# HC and LC Mutations at the Interface of an Antibody Fv with a *Brevibacterium* PaaI Family Thioesterase

The target was a PaaI family thioesterase from *Brevibacterium*; the sequence used may be one domain of it. The binder was an antibody Fv with a heavy chain (HC) and a light chain (LC), each numbered sequentially from its first residue.

Target sequence: MIRKYRPVHGGAHVVIAESLASLHSYFISGRPVVGVDLNATHVRAAKDGHVHATATLNHHGRTMINHEVRMTDDEGRLLSIVRITNMVLGAKR

Starting design: VH: QVQLVQSGAEVRKPGASVTVSCKTSGYSFYQLVIVWVRQAPGQGLEWMGVIIIIPTKTYFAQKFKGRVTLTRDTSTSTVFMELSSLRSDDTAIYYCARLKYDLVYGILVPQFDFWGQGTLVTVSS VL: DIVMTQSPLSLPVTPGEAASISCRSSQSLETPMGLNFLDWYLQKPGQSPQLLIYLASPDFTGVPHRFSGSGSGTEFTLKISRVEAEDVGVYYCMQTMAGPTFGQGTKVEIK

Here is the predicted structure of the unmutated complex.
């Protein structure tokens, strides 16, 4: 899942990534989700252009969903990698 | 301020298809999530589906799977809803709305905060 | 699907009087963290629906003080302490604990 954003601080990459992963987790589970773990690695500063966020689903269990979000610039260079785990609320039945 | 402006009223025969447009402004189109809700005459509201603009992802209520297609045109900031194999009980006002989402205590919480004006679709023989 | 049941379906009121609208869900809308995934919408005559209260609580909304939401789990209430002419319309509860579903609506009108 890919979204474009204007250049921002590396901390904003974390907010963007968590929101994108949580949104995807919400729709694929059909249930509310809560973030329970997040890890970020920032490897390059963003300057001009847009930041492209690409979410990859790593695991979709009944209660846990894990994504990796890669943040790239307009030239495809890696800026940040963020890994997010969501817990699905109300997942029993 | 987000604005959602829908296309005008449509009349169709049973078995045909209809497309309703929803033109957005006042917010970054790439960051929008748009839901579709309908309201039959004298009845309540019924959620149909959702489109995430980029990447384009769609999810539908089970009742509408296979009959509803949601698409978008980024050059005009417009979302389209197509309903096929129309029946008389598809006569309704169709609304687009923005799904706003917040993290509340780390929980993703959705709301439908801005609505289009509605589009009447009439299906009659 | 989670079924939402509202009562009453029609609520004629005298201006300045209180109104109370009930909403019941077929499954709990409460998360382990205590949030209830229930929203209230108002559809004024001839208008699109508008968000009134989300998460069953005024703590998360900027509505007029005469509106209050309460309840948890499967039973929820919207109260209007003193109904004004601008409050006329159909009130819907909606859950987002699963794929969204609405109640049947409660028509509030001045008698």
């Amino acid at each position: 899942m890919i979204r474009k954003y204007r250049p921002v601080h590396g901390g904003a990459h974390v907010v963007i990534a968590e929101s994108l992963a949580s949104l995807h987790s919400y729709f694929i589970s059909g249930r509310p989700v809560v973030g329970v773990d997040l890890n970020a690695t920032h490897v390059r500063a963003a300057k001009d252009g847009h930041v492209h966020a690409t979410a990859t689903l790593n695991h979709h269990g009944r209660t846990m969903i894990n994504h990796e979000v890669r943040m790239t610039d307009d030239e495809g260079r890696l800026l940040s990698i963020v890994r997010i785990t969501n817990m699905v609320l109300g997942a029993k039945r | 301020q987000v604005q959602l402006v829908q296309s005008g009223a449509e009349v169709r025969k049973p078995g045909a298809s209809v497309t309703v447009s929803c033109k957005t402004s006042g917010y970054s189109f790439y960051q929008l999530v748009i839901v579709w809700v309908r309201q039959a005459p004298g009845q309540g509201l019924e959620w149909m589906g959702v489109i995430i603009i980029i990447p384009t992802k769609t999810y539908f209520a089970q009742k509408f799977k296979g009959r509803v297609t949601l698409t978008r045109d980024t050059s005009t900031s417009t979302v389209f809803m197509e309903l096929s194999s129309l029946r008389s009980d598809d006569t309704a006002i169709y609304y687009c709305a923005r799904l706003k989402y917040d993290l509340v205590y780390g929980i993703l919480v959705p709301q439908f905060d801005f609505w289009g004006q509605g589009t009447l679709v009439t299906v009659s023989s | 699907d989670i079924v939402m049941t509202q009562s009453p379906l029609s609520l004629p009121v005298t201006p300045g009087e209180a109104a109370s609208i009930s909403c019941r869900s077929s499954q709990s809308l409460e998360t382990p963290m205590g949030l209830n995934f229930l929203d209230w919408y108002l559809q004024k005559p001839g208008q699109s629906p508008q968000l009134l209260i989300y998460l069953a609580s005024p703590d998360f909304t900027g509505v007029p003080h005469r509106f209050s939401g309460s309840g948890s789990g499967t039973e929820f209430t919207l109260k209007i302490s003193r109904v004004e002419a601008e409050d006329v319309g159909v009130y819907y509860c909606m859950q987002t604990m699963a794929g969204p579903t609405f109640g049947q609506g409660t028509k509030v009108e001045i008698k």

No binding was measured: the structures and the effects described here were all computed by a structure prediction model.

## HC L108→F

For the HC L108→F variant, the predicted binding affinity improved over the starting design, and this design became the incumbent. Residue 108 sits in CDR-H3, facing the target's helical segment. F108 kept L108's contacts with target S22, L23 and Y26, as well as the backbone pairing with target V33. The larger aromatic side chain probably filled this mostly nonpolar patch better, even though HC Y101 lost its hydrogen bond to target R3.

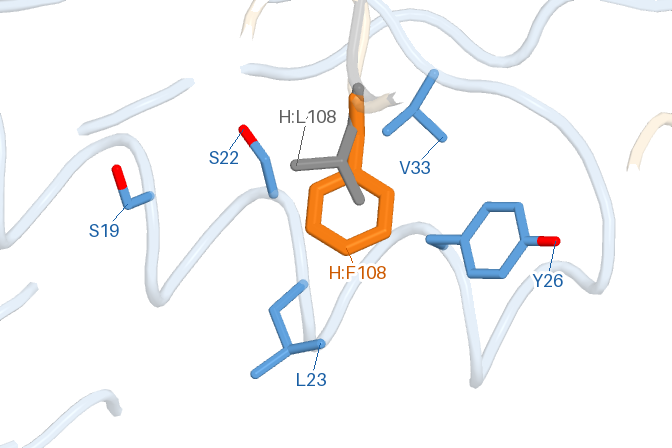
HC L108→F with target S19, S22, L23, Y26 and V33; the old side chain is gray, the new one orange and the target blue. In every panel, a dashed line is a polar contact in that particular model; some don't hold up in repeat predictions, and the text doesn't count them.

## HC L103→V

Computationally, the binder carrying HC L103→V bound unfavorably compared with the incumbent, which was retained. In CDR-H3, L103 had rested against target E18, on a helix. V103 held no steady contact with the target. The likely reason is size: valine is shorter than leucine and lost its reach to the helix.

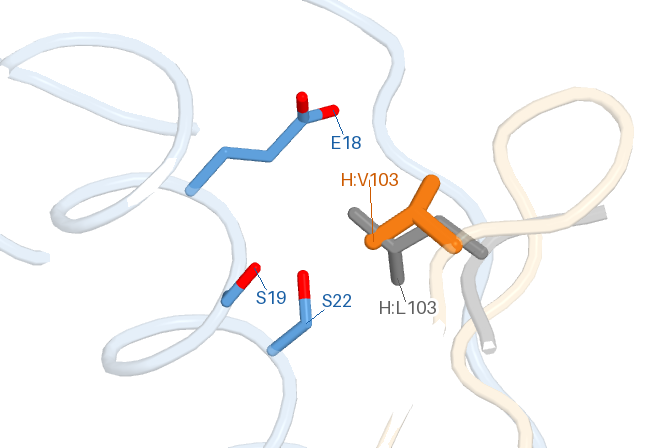
HC L103→V with target E18, S19 and S22.

## LC T96→N

Introducing LC T96→N into the binder was predicted to keep its affinity for the target about the same, and the incumbent stayed in place. T96, in CDR-L3, used its backbone to hydrogen-bond with target Y26. N96 also hydrogen-bonded with target Y26, but through its side chain. Keeping a polar link to the same target residue may explain the similar result.

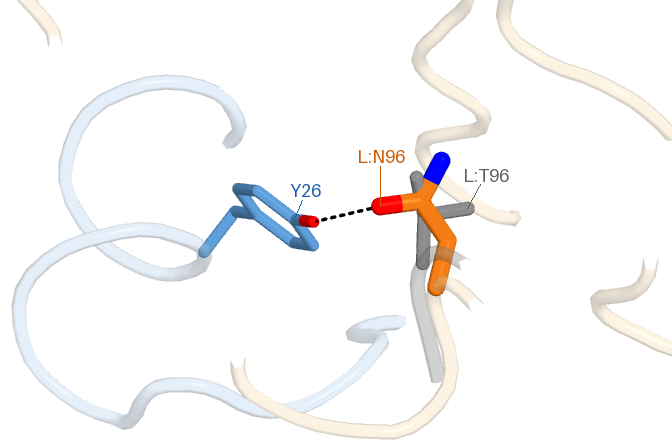
LC T96→N with target Y26.

## LC E30→V/T96→P

Against the target, the LC E30→V/T96→P form was predicted to perform worse than the incumbent, which was not replaced. Residue 30, in CDR-L1, had no steady target contact as either glutamate or valine. In CDR-L3, P96 retained the backbone hydrogen bond to target Y26. The contacts therefore do not explain the decline, and the two mutations were not separated.

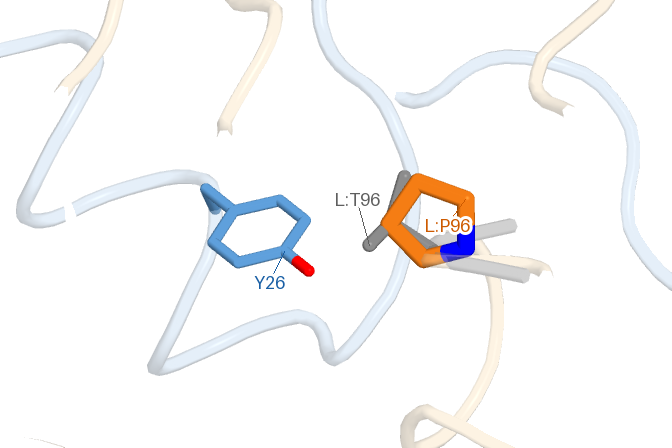
LC T96→P with target Y26.

## HC Q31→E/LC M97→F

For the HC Q31→E/LC M97→F variant, the predicted binding affinity improved, and the pair was carried forward in a new incumbent. In CDR-H1, Q31 had only grazed target R3, whereas E31 formed a hydrogen bond to it through its backbone. In CDR-L3, M97 had covered target R31 and P32 and made a backbone hydrogen bond to R31. F97 gave up that bond but extended its coverage to target G90. Broader contact at both sites may have helped, though the gain belongs to the pair.

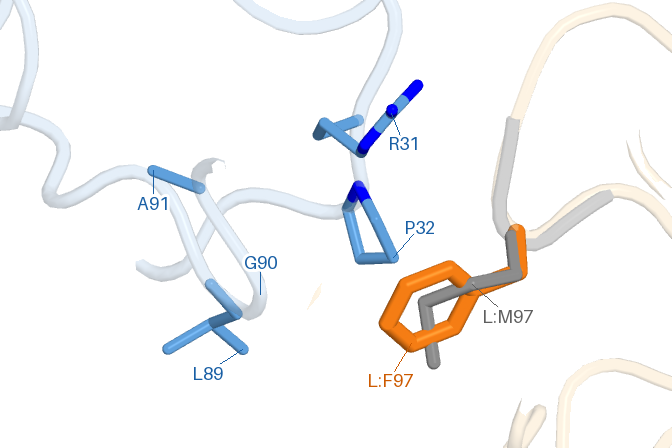
LC M97→F with target R31, P32, L89, G90 and A91.

## HC I54→P

Computationally, the binder carrying HC I54→P bound favorably compared with the incumbent and replaced it. I54, in CDR-H2, had lain against target I2. P54 gave up that contact and only brushed target L20 and A53, while neighboring HC I52 gained contact with target H24. These changes do not clearly account for the improvement, since the mutated residue itself touched the target less.

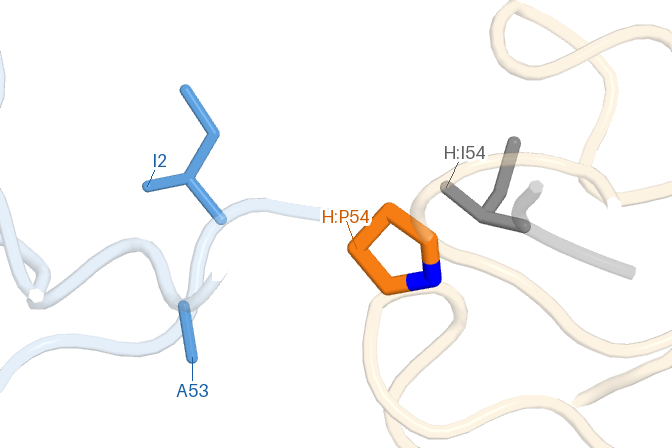
HC I54→P with target I2 and A53.

## HC E31→P

Introducing HC E31→P into the binder was predicted to leave its affinity for the target about the same, so the incumbent was kept. In CDR-H1, E31 had rested against target R3, a pairing of opposite charges. P31 turned instead to target L20 and L23. New nonpolar contact probably offset the loss of the acidic side chain beside R3.

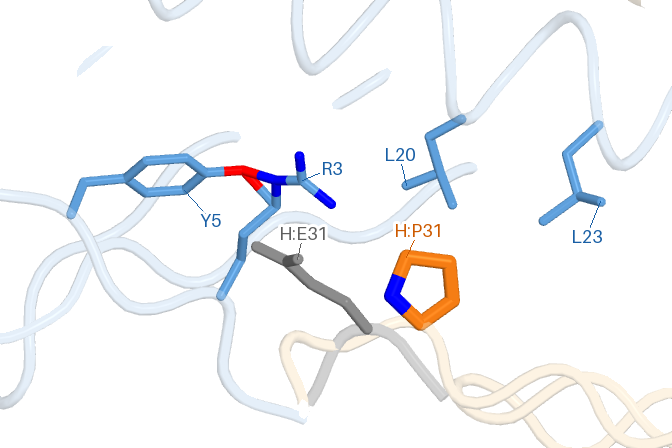
HC E31→P with target R3, Y5, L20 and L23.

## HC K57→Y

Against the target, the HC K57→Y form was predicted to perform worse than the incumbent, which remained unchanged. Both K57 and Y57, in CDR-H2, lay against target H24. Around them, HC P55 gained contact with target M1, while HC I52 lost its contact with H24. The bulkier tyrosine may have crowded its neighbors, but the contacts give only a partial explanation.

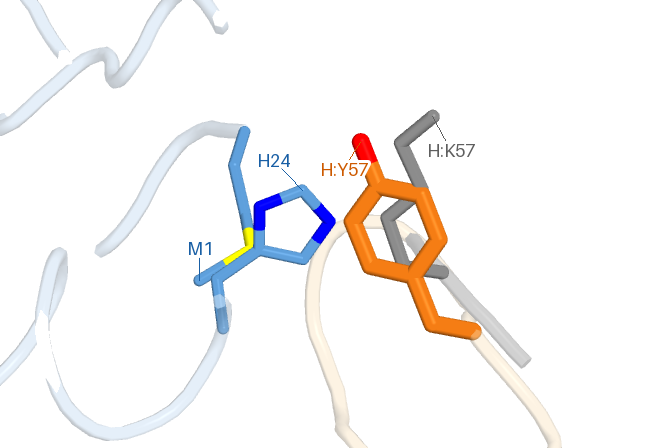
HC K57→Y with target M1 and H24.

## LC T96→M/F97→I

For the LC T96→M/F97→I variant, the predicted binding affinity held about steady, and neither mutation was carried forward. Both residues lie in CDR-L3. M96 preserved the backbone hydrogen bond to target Y26. I97 stayed against target P32 but lost F97's contacts with target R31 and G90, as might be expected of a smaller side chain. That narrower contact came without a clear predicted cost in this pair.

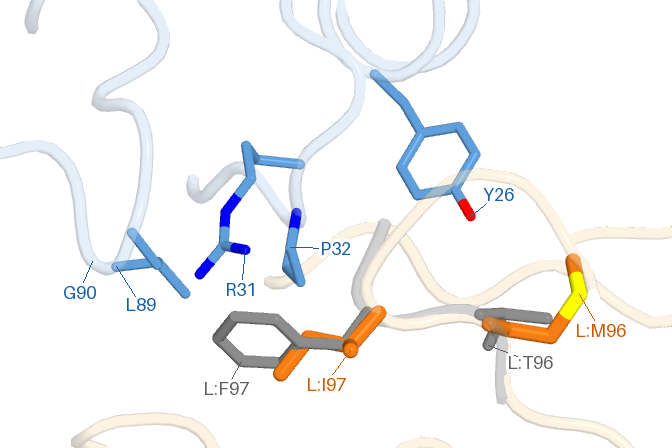
LC T96→M and F97→I with target Y26, R31, P32, L89 and G90.

## HC Y30→S/G106→S

Computationally, the binder carrying HC Y30→S/G106→S bound comparably to the incumbent, which was kept. In CDR-H1, Y30 had only skimmed target R3, and S30 made no steady contact. In CDR-H3, S106 preserved the backbone pairing with target G35 and also rested against that residue. Serine is small, which probably let it fit where glycine had been.

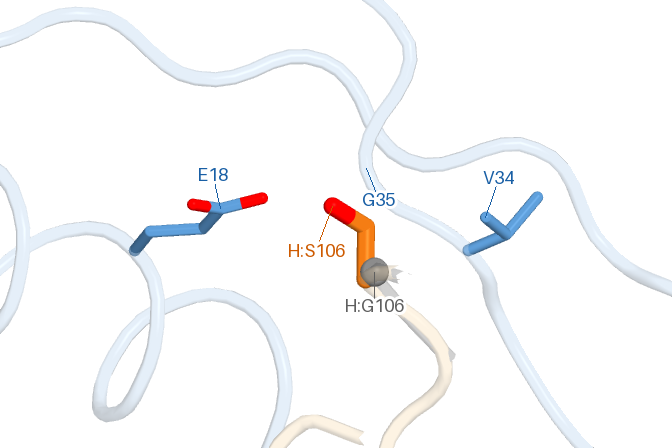
HC G106→S with target E18, V34 and G35.

## HC P55→L/LC T31→V

Introducing HC P55→L/LC T31→V into the binder was predicted to raise its affinity for the target, and both mutations entered a new incumbent. P55, in CDR-H2, had made only marginal contact with target A55. L55 reached target M1, L23 and H24. In CDR-L1, V31 kept T31's contacts with target P32 and L89. The wider nonpolar contact of L55 is a plausible source of the gain, but the mutations were not tested apart. Some contacts were lost nearby: HC I52 with target H24, and HC Y59 with target I28.

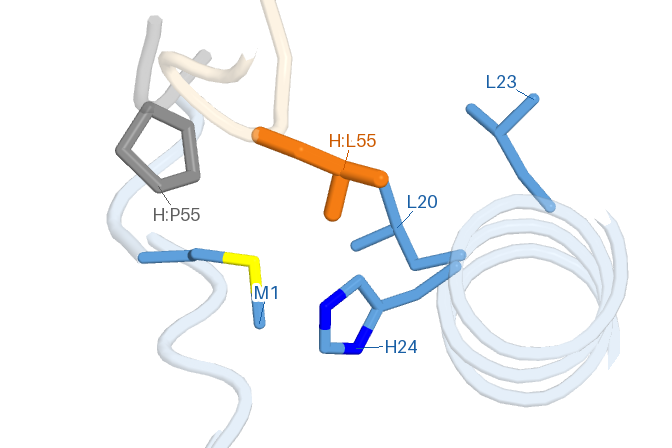
HC P55→L with target M1, L20, L23 and H24, the old binder laid onto the new pose.

## HC S28→P

Against the target, the HC S28→P form was predicted to perform about on a par with the incumbent, which stayed as it was. Neither S28 nor P28, in CDR-H1, had a steady target contact. HC L55 additionally came to rest against target L20. A position this detached from the target would be expected to have little direct influence.

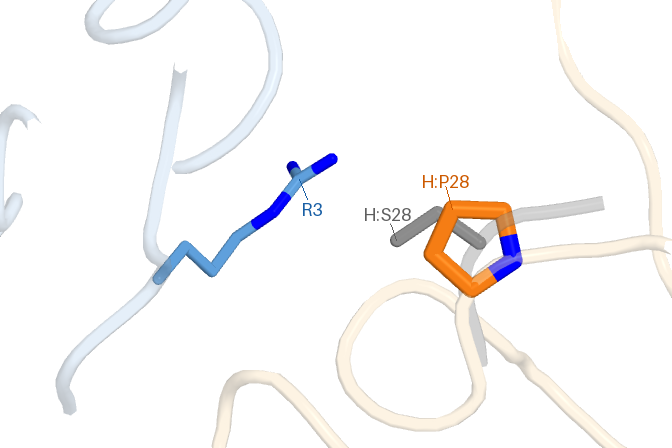
HC S28→P with target R3.

## HC P110→V

For the HC P110→V variant, the predicted binding affinity held about steady, and the incumbent was retained. Both P110 and V110, in CDR-H3, lay against target Y26, and HC L55 gained contact with target L20. The two side chains are nonpolar and similar in size, which probably explains the exchange.

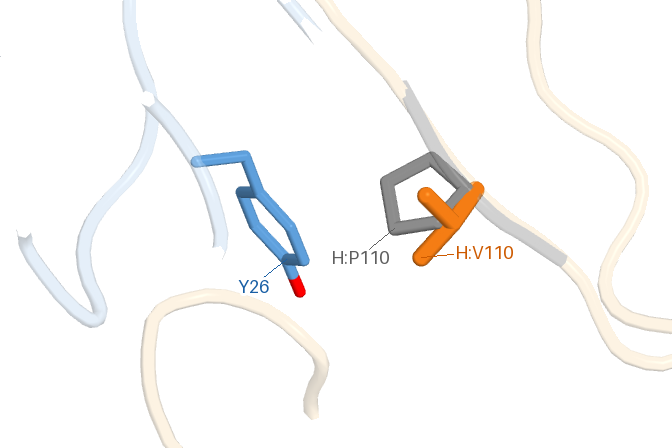
HC P110→V with target Y26.

## LC A98→G

Computationally, the binder carrying LC A98→G bound comparably to the incumbent, which was not replaced. In CDR-L3, A98 had made only light contact with target Y26, G30 and R31, and G98 did the same. Removing alanine's small side chain probably cost little because it had contributed little.

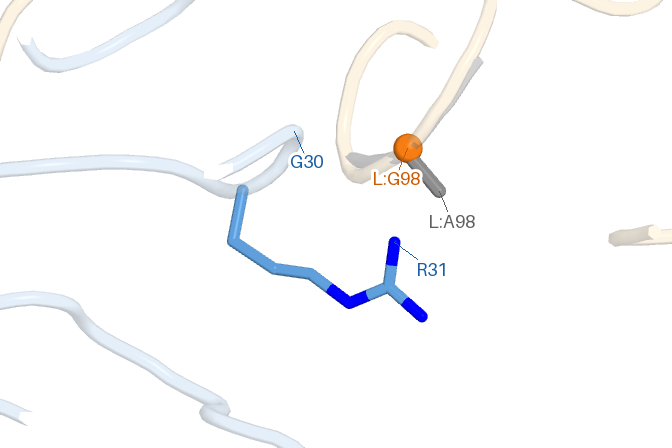
LC A98→G with target G30 and R31.

## HC L55→V/LC T96→F

Introducing HC L55→V/LC T96→F into the binder was predicted to lower its affinity for the target, so the incumbent was kept. In CDR-H2, V55 held on to target M1 but lost L55's contacts with target L23 and H24. HC P54 also lost contact with target R3. In CDR-L3, F96 retained the backbone hydrogen bond to target Y26. The shorter reach of valine may have contributed, although the effect of F96 was not isolated.

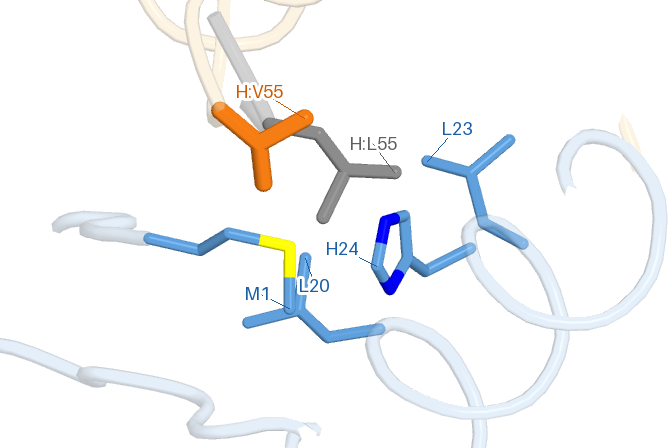
HC L55→V with target M1, L20, L23 and H24.

## LC G99→P

Against the target, the LC G99→P form was predicted to perform about on a par with the incumbent, which was left unchanged. G99, in CDR-L3, had grazed target G30; P99 grazed both G30 and R31. HC Y59 gained contact with target I28. With so little contact at residue 99 in either form, a small effect would be expected.

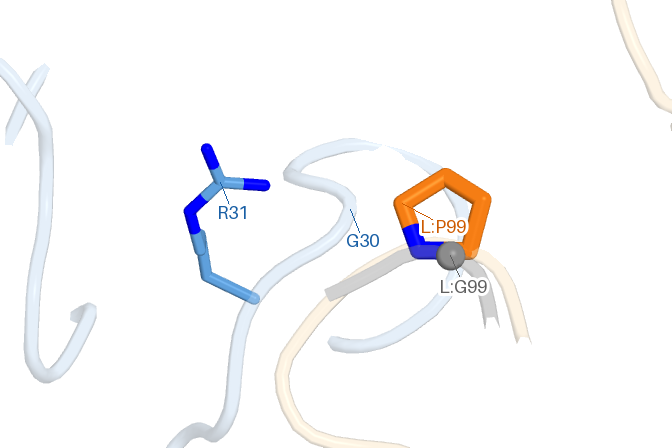
LC G99→P with target G30 and R31.

## HC L32→A/Y105→R

For the HC L32→A/Y105→R variant, the predicted binding affinity held about steady, and the incumbent was retained. Residue 32, in CDR-H1, had no steady target contact as leucine or alanine. Residue 105, in CDR-H3, made only slight contact with target V34 as tyrosine or arginine. The unchanged contacts fit the similar result.

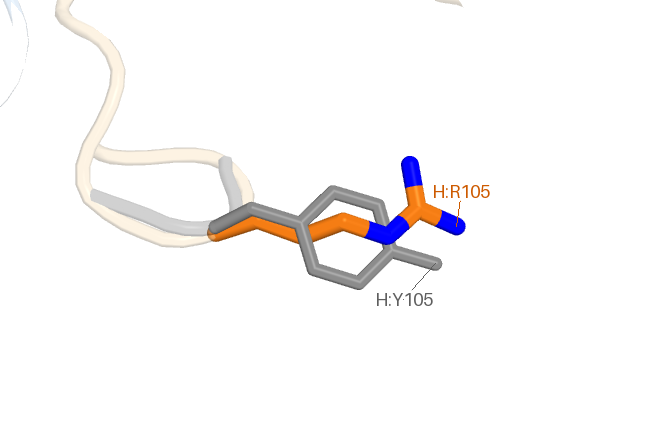
HC Y105→R, with no target residue close enough to be drawn.

## Final design

The best design overall combined HC Q31→E, I54→P, P55→L and L108→F with LC T31→V and M97→F. It was predicted to bind far better than the starting design, with a confidently modelled interface.

Final design: VH: QVQLVQSGAEVRKPGASVTVSCKTSGYSFYELVIVWVRQAPGQGLEWMGVIIIPLTKTYFAQKFKGRVTLTRDTSTSTVFMELSSLRSDDTAIYYCARLKYDLVYGIFVPQFDFWGQGTLVTVSS VL: DIVMTQSPLSLPVTPGEAASISCRSSQSLEVPMGLNFLDWYLQKPGQSPQLLIYLASPDFTGVPHRFSGSGSGTEFTLKISRVEAEDVGVYYCMQTFAGPTFGQGTKVEIK

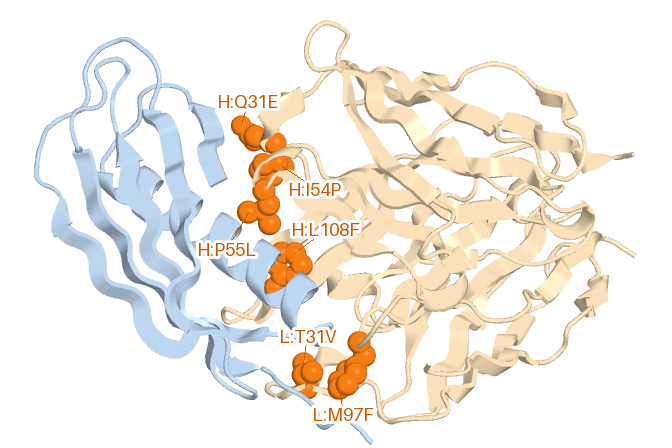
The whole final complex, with the target pale blue, the binder pale orange and the side chains that differ from the start as orange spheres.

## What this target wants from a binder

The predictions favored a largely nonpolar HC surface against the target's helical segment. F108 was preferred to leucine beside target S22, L23 and Y26, and L103 was preferred to the shorter valine near target E18. In CDR-H2, leucine at 55 appeared in a gaining pair and its replacement by valine in a losing one. Both results suggest a side chain long enough to reach target M1, L23 and H24, but neither isolates it. Proline was favored over isoleucine at 54, for reasons the contacts leave open. HC V50, I52, Y59 and L99, all against target F27, were never varied, so their importance is inferred from contact alone.

On the LC side, nonpolar residues at 31 and 97 suited target P32 and L89, although isoleucine at 97 did about as well as phenylalanine when paired with T96→M. At LC 96, a hydrogen bond to target Y26 was common to every variant, including those in losing pairs, so that bond alone did not secure a good prediction.

Several positions were tolerant: HC 31 accepted glutamate or proline, HC 110 proline or valine, and HC 28, LC 98 and LC 99 changed little. The predictions advise against shortening HC L103 and against tyrosine at HC 57. They also urge caution with valine at HC 55, and with proline or phenylalanine at LC 96, which were seen only in losing pairs.